# Designing a minibinder against a bacterial ACT domain-containing protein

The surface that the binder covered on its target, a bacterial ACT domain-containing protein, consisted mostly of β-strands and their adjoining loops. Exposed strands offer backbone hydrogen bonds to a partner strand, and the 77-residue minibinder met them with its own strands 5 and 6.

Target sequence: MAVTVKKVSIWRTEVEDRPGTLARVLEPLAGAGADLKVVMGYRYPGEGSRAAIEVYPVSGKKLTAAAQSAGLSPVSIPTLLVEGDDRPGLGQKLSAALGEGGINISYVVAQVVGRKFSAVYGFPAGTDAARASALIKKAAAPPPKPAKRKKPAKRKKK

Starting binder: GVRYLVYVVRVRNGEVTVTVENEEDVEEVEAELLDDGRIARIRFKLKDGEVVRTVIMRNEPPDEERLLVIKVRRRRS

Computed backbone of the complex, before any changes:
Amino acid sequence: MAVTVKKVSIWRTEVEDRPGTLARVLEPLAGAGADLKVVMGYRYPGEGSRAAIEVYPVSGKKLTAAAQSAGLSPVSIPTLLVEGDDRPGLGQKLSAALGEGGINISYVVAQVVGRKFSAVYGFPAGTDAARASALIKKAAAPPPKPAKRKKPAKRKKK
Amino acid sequence: GVRYLVYVVRVRNGEVTVTVENEEDVEEVEAELLDDGRIARIRFKLKDGEVVRTVIMRNEPPDEERLLVIKVRRRRS
């Protein structure tokens, strides 16, 4: 089964890392009808209480205004969202294909819920995201179809 | 409604820890580091039987402190 690959615009805010910060950022988005596919947070190395929250998608007039009022803005780092049906070894296969294609990966967050696979790939600035997308799609392509089964032929009895 | 699994993954000093905001929904959490700490693999078993698997790969040194929050949007059919 193939995957879908989208170049995505992650929206990010930098915050103090303290109790309730995630909820405070997300509440205005929920109020504006957000159905977020990506919610990530991380702490800057060496910056104690400084953290970031990243979300996707942010689109449409109402949600964009809510995101801006929460301090979020789009980031320019190349990011791909990969989604599809999970199968054994899929995530490893995709990462290997990118490495064999000479594309550095800054991070991957991959998740399987039920039979559904999703992964966020972040790349260094200047990475050719279109080429990364093509490598992922090729690597995720299903194996060749099994030979078609012959249609049963009715045998004539004599 | 929408259901969320909200959790934090911390990798520090060659160890991975996972903290779950909504612990009452989670039966088991297993976590391990692979590839000299560059890969964190986490498995959640929720009380209603759903399994969530997460893999985080980072190109950063394995001993850096990194706080990650991942939302699992929906589980109901």

All structures and binding effects described here were computed, not measured. Each round made replacements in the parent sequence, meaning the best design up to that point, and was compared with it. Residues belong to the binder unless identified as the target's.

## Round 1: R58D/E64W

R58 in strand 5 grazed target S106, and E64 in strand 6 grazed target P45. With aspartate and tryptophan in their places, predicted affinity increased, and both replacements entered the parent sequence.

D58 lay lightly against target Y42, S106 and Y107, and W64 against target Y42, while N59 gained a hydrogen bond to the backbone of target I105. Since the new side chains made little contact, the benefit may have come from better seating of the loop between them.

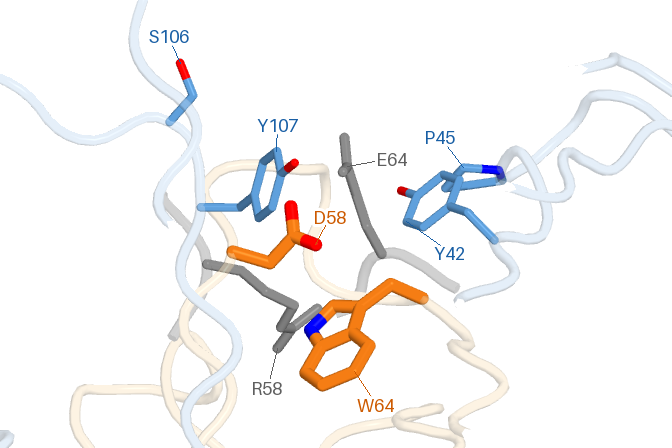
R58D/E64W near target Y42, P45, S106 and Y107, with old side chains in gray, new ones in orange and target residues in blue. Only one of the repeated predictions is pictured each time, with dashes for its possible hydrogen bonds; the text follows the consensus of the predictions, so the two can differ.

## Round 2: I56F/D63E

I56 in strand 5 made glancing contact with target V108 and V109, as did loop residue D63 with target P45. Predicted affinity decreased sharply, and the parent sequence was kept.

The binder shifted, with F56 resting against target I105, Y107 and V108 and pairing with the backbone of the last. E50 and V52 lost their packing against target V113, and Y7 its hydrogen bond to target Q111. The bulky ring may have pulled strand 5 out of register.

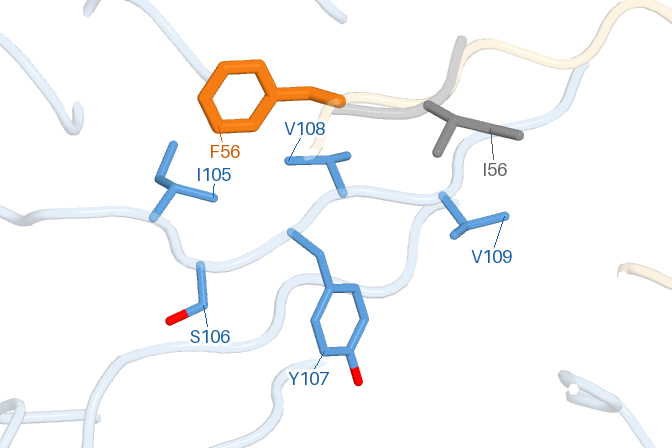
I56F beside target I105, S106, Y107, V108 and V109.

## Round 3: V52Y/I70F

V52 in strand 5 sat against target V113, and I70 in strand 6 against target Q111 and V113. Making both aromatic was predicted to destabilize the complex greatly, and neither replacement was retained.

The variant could not be placed reliably on the target, so its contacts were unknown. Crowding by two larger rings around target V113 was one possible cause.

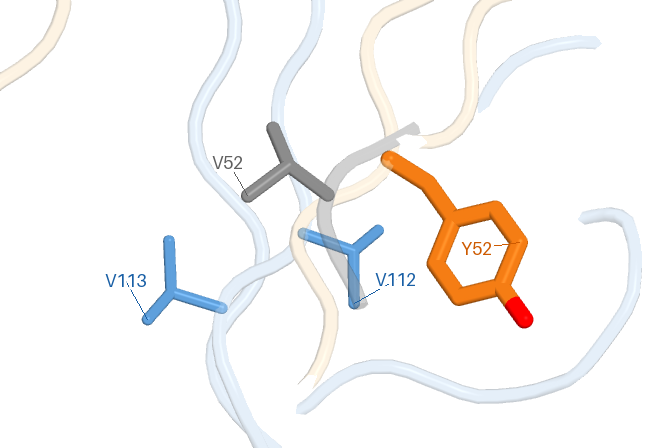
V52Y with target V112 and V113.

## Round 4: E50A/D58E

In strand 5, E50 leaned on target V113, while D58 brushed target Y42, S106 and Y107. Predicted affinity was essentially unchanged, so the parent sequence stood.

A50 had no lasting contact with the target, and E58 kept the light contacts of the aspartate. This suggested that packing at position 50 mattered little and that either acidic side chain suited position 58.

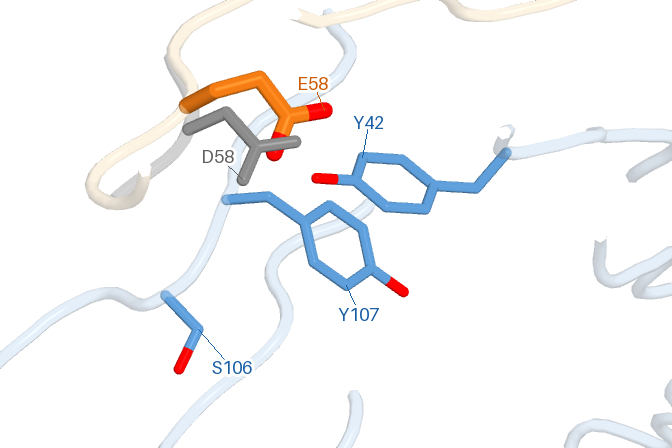
D58E near target Y42, S106 and Y107.

## Round 5: V52S/M57W

Both replacements fell in strand 5, where V52 contacted target V113 and M57 nestled against target I105, Y107 and V108. The variant had much lower predicted affinity and was dropped.

S52 only skimmed target V112 and V113. W57 kept the methionine's partners and its backbone bond to target V108, but the hydrogen bonds from Y7 to target Q111 and from N59 to target I105 disappeared. Lost hydrophobic contact at 52, excess bulk at 57, or both could have been responsible.

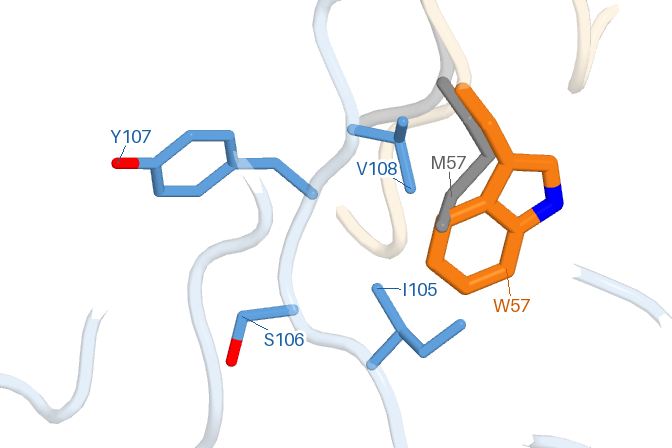
M57W against target I105, S106, Y107 and V108.

## Round 6: R53E/I70P

R53 in strand 5 formed a salt bridge with target D86 and met target V112 through both packing and a backbone hydrogen bond. I70 covered target Q111 and V113. Predicted affinity decreased, and the parent sequence remained.

E53 kept only the backbone bond, P70 reached only target Q111, and L68 came away from target M40 and V109. Losing the salt bridge was probably costly, and proline, which lacks a backbone NH, may have distorted strand 6.

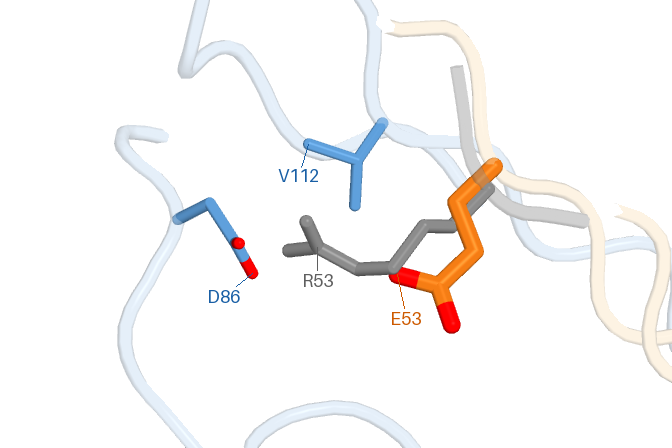
R53E with target D86 and V112.

## Round 7: E60R/P61S

In the loop joining strands 5 and 6, E60 just reached target Y42, and P61 had no consistent target partner. The pair of replacements was predicted to stabilize the complex and was carried forward.

R60 lay against target S106 and Y107, and S61 brushed target Y42 and P45. D58 now packed against target Y107 and R66 formed a salt bridge with target E54, although E65 came near the like-charged target D17. Arginine often lies well along aromatic rings, and removing the proline may have freed the loop to allow this.

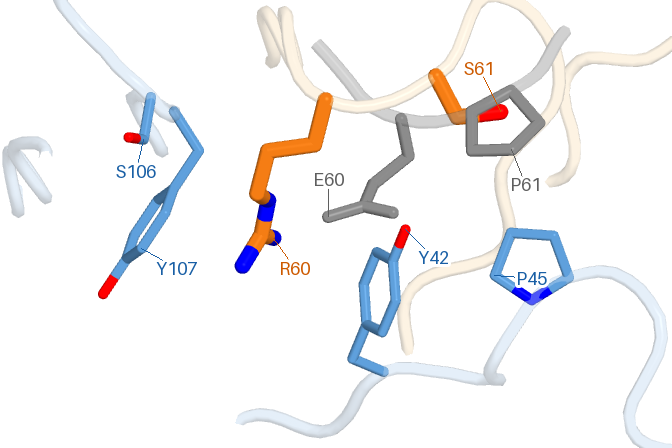
E60R/P61S near target Y42, P45, S106 and Y107.

## Round 8: E65L/K71E

These strand 6 residues both made salt bridges, E65 with target R43 and K71 with target D35. E65 also paired with the backbone of target R43 and sat near target D17. A large decrease in predicted affinity followed, and the variant was set aside.

L65 still touched target R43, but without the salt bridge or backbone bond, and E71 placed a negative charge beside target D35. The lost charge pairing apparently outweighed any relief from repulsion near target D17.

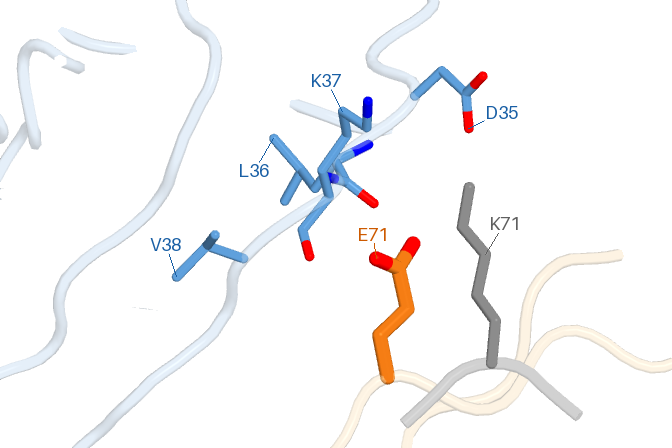
K71E beside target D35, L36, K37 and V38.

## Round 9: D58L/R60M

D58 rested on target Y107, and R60 on target S106 and Y107. With hydrophobic side chains at both positions, predicted affinity was far lower, and the parent sequence was retained.

L58 made only faint contact with those target residues, M60 made no steady contact at all, and N59 lost its bond to the backbone of target I105. This patch, rich in hydroxyl groups, seemed to prefer partners with polar groups.

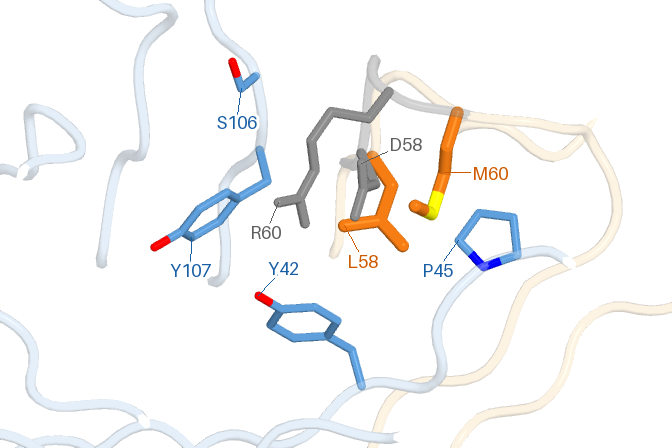
D58L/R60M with target Y42, P45, S106 and Y107.

## Round 10: R60E/K71L

R60 lay along target S106 and Y107, while K71 paired with target D35. Replacing both positive residues was predicted to destabilize the complex, so neither change was kept.

E60 hydrogen-bonded to target S106 but left target Y107, and L71 found no stable partner. The contact of D58 with target Y107 and the salt bridge from R66 to target E54 also went. The new hydrogen bond presumably could not repay these losses.

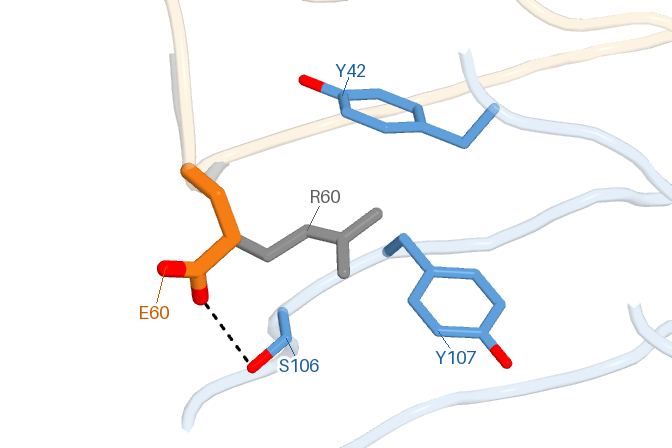
R60E near target Y42, S106 and Y107.

## Round 11: T54M/W64F

T54 in strand 5 lightly touched target A110 and Q111, and W64 sat against target Y42. Predicted affinity decreased steeply, leaving the parent sequence in place.

No trustworthy arrangement of the complex emerged, so contacts could not explain the result or show which replacement mattered.

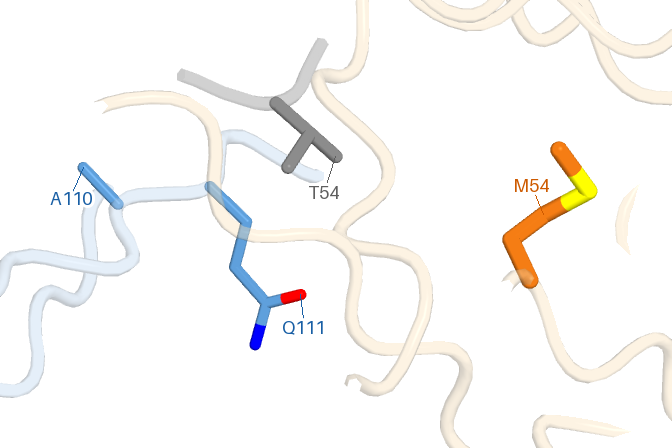
T54M, with the variant overlaid on the parent's pose, beside target A110 and Q111.

## Round 12: E50Y/L68Y

E50 touched target V113 and hydrogen-bonded to the backbone of target G114. L68 in strand 6 lay over target M40 and V109. The two tyrosines gave lower predicted affinity and were not adopted.

Both kept their predecessors' packing partners, but Y50 lacked the hydrogen bond, and R66 lost contact with target V109. Because position 50 had tolerated alanine, the likelier problem was a large, polar-tipped ring at the hydrophobic site of position 68.

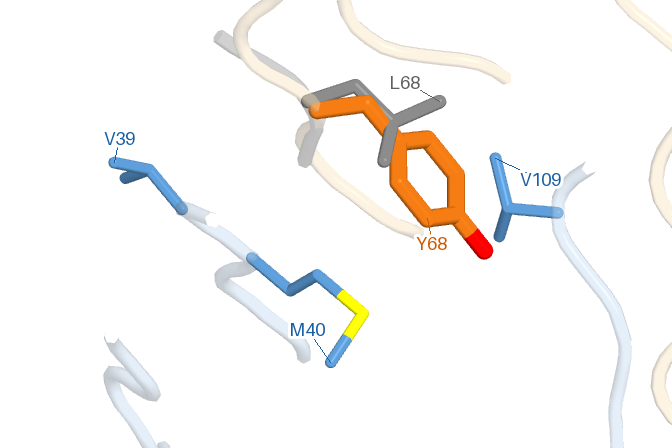
L68Y against target V39, M40 and V109.

## Round 13: D58R/R66W

D58 contacted target Y107. R66 in strand 6 stretched across target Y42 and V109 and made a salt bridge with target E54. Together the replacements decreased predicted affinity, and the parent sequence stayed.

W66 kept the packing but not the salt bridge. R58 only grazed target S106 and Y107, and R60 lost its hold on both. Repulsion between the nearby arginines at 58 and 60 may have displaced the loop.

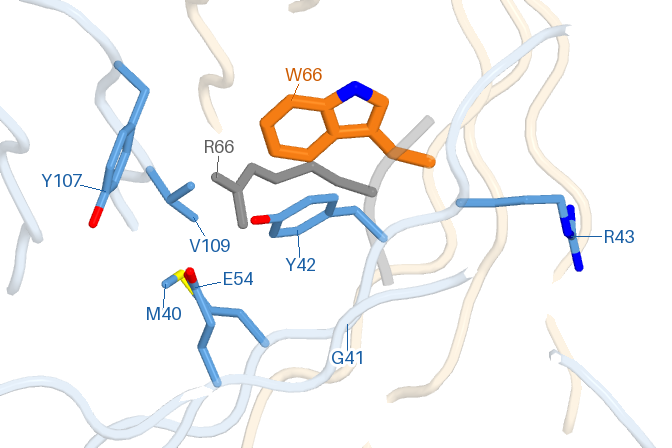
R66W among target M40, G41, Y42, R43, E54, Y107 and V109.

## Round 14: T17E/R66W

T17 in strand 2 had no persistent target contact, while R66 touched target Y42, V109 and E54 as before. Predicted affinity was higher, and this variant became the parent sequence.

E17 stayed clear of the target. W66 spread over target M40, Y42, Y107 and V109, and both D58 and R60 gained hydrogen bonds to target Y44. The broad indole probably suited this hydrophobic, aromatic patch, and the contrast with round 13 suggested that D58R had masked its benefit. A contribution from T17E could not be excluded.

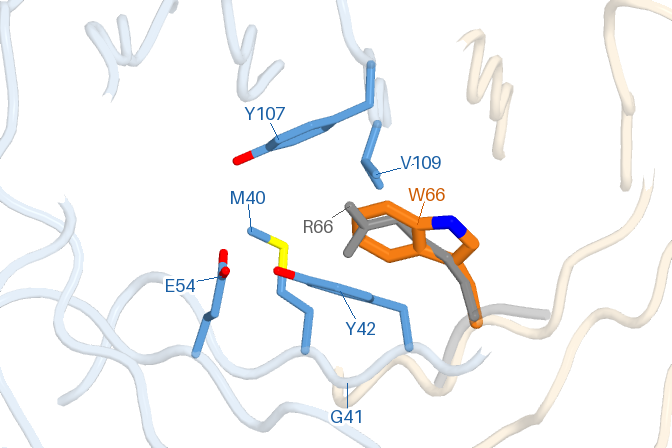
R66W among target M40, G41, Y42, E54, Y107 and V109.

## Round 15: R60E/W66A

R60 now contacted target Y42, Y44, S106 and Y107, and W66 covered target M40, Y42, Y107 and V109. The replacements were predicted to destabilize the complex severely and were discarded.

The binder's position became too uncertain for contacts to be assigned. Removing both large side chains plausibly left the target's tyrosine cluster with little to hold.

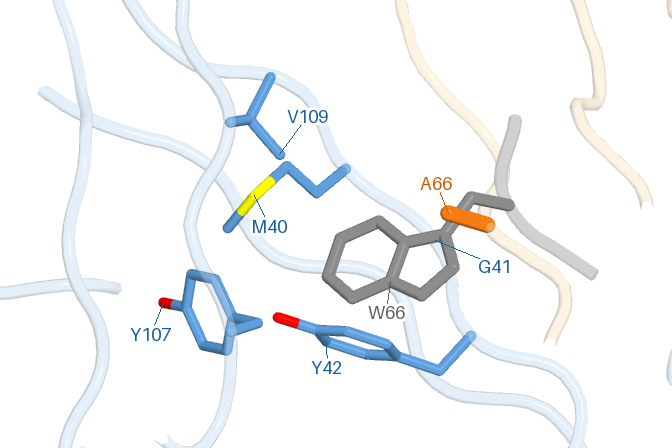
W66A with target M40, G41, Y42, Y107 and V109.

## Round 16: E50R/R60Y

E50 met target V113 and G114, and R60 lay in the tyrosine cluster, hydrogen-bonded to target Y44. There was no clear change in predicted affinity, and the parent sequence was kept.

R50 made no regular target contact, again suggesting a permissive position. Y60 rested on target Y44 and hydrogen-bonded to target E47, while D58 lost its packing against target Y107. Tyrosine may have stood in for arginine because it too combines a flat surface with a polar group.

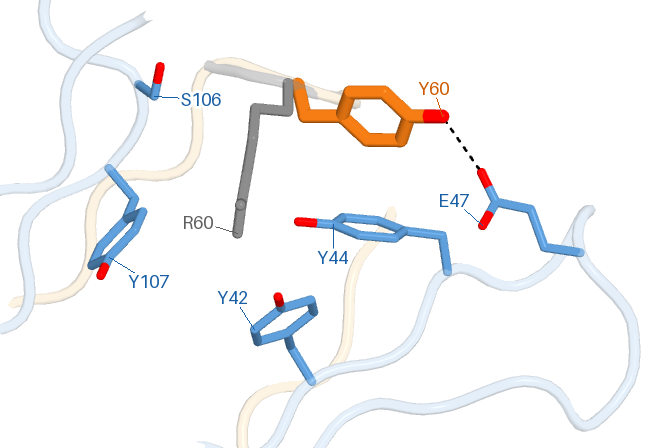
R60Y near target Y42, Y44, E47, S106 and Y107.

## Round 17: R60E/W66F

R60 and W66 shared target Y42 and Y107, with R60 extending to target Y44 and S106, and W66 to target M40 and V109. The variant's predicted affinity was lower, and it was not carried forward.

F66 packed only against target V109, E60 scarcely reached target S106, and D58 lost its contacts with target Y44 and Y107. The decrease was milder than in round 15, which differed only in having alanine at 66, so phenylalanine appeared to supply useful bulk there.

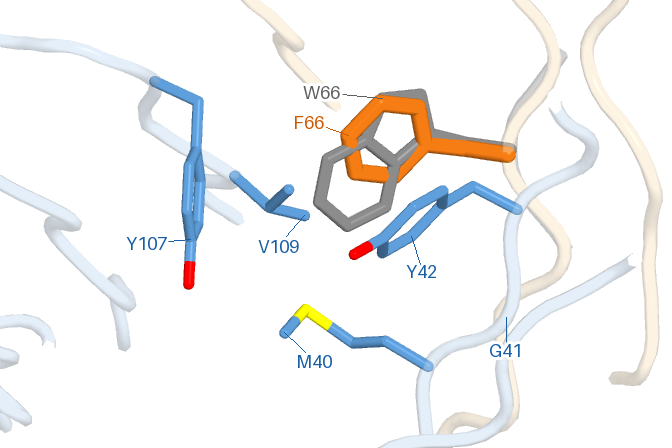
W66F with target M40, G41, Y42, Y107 and V109.

## The final design

The best design came from round 14 and carried T17E/R58D/E60R/P61S/E64W/R66W. Its predicted affinity was much higher than that of the starting binder, and its interface was modelled with confidence.

Final binder: GVRYLVYVVRVRNGEVEVTVENEEDVEEVEAELLDDGRIARIRFKLKDGEVVRTVIMDNRSPDWEWLLVIKVRRRRS

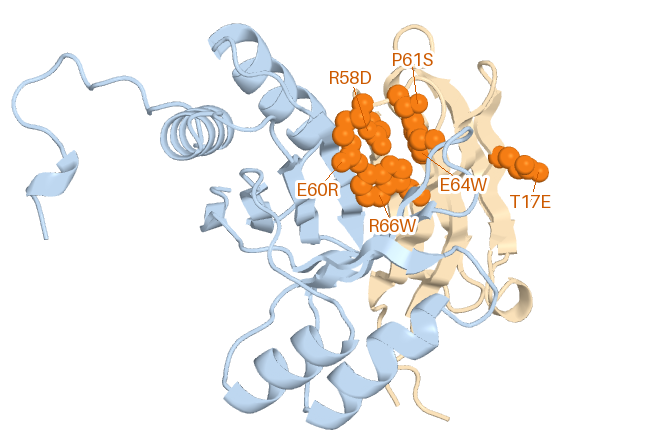
The whole final complex, with the target in pale blue, the binder in pale orange and side chains that differ from the start as orange spheres.

## What this target wants from a binder

The predictions favored keeping the strand pairing in register: binder R53, V55, M57 and N59 with the backbones of target V112, A110, V108 and S106, and binder E65, L67 and V69 with those of target R43, G41 and V39. Along these strands they favored aliphatic side chains at 52, 56, 68 and 70, and methionine at 57. Complementary charges were preferred too, with R53 facing target D86, E65 facing target R43 and K71 facing target D35.

Around target Y42, Y44 and Y107, the favored combination was an acidic residue at 58, arginine or perhaps tyrosine at 60, and tryptophan at 66, accompanied by S61 and W64. Position 50 appeared tolerant.

Replacements were always tested in pairs, so most single-position preferences remained inferences. With that limit, the predictions argued against aromatic rings at 52, 56, 57, 68 or 70, proline in strand 6, breaking the salt bridges at 53, 65 or 71, purely hydrophobic residues at 58 and 60, arginine at 58, glutamate at 60, and a small side chain at 66.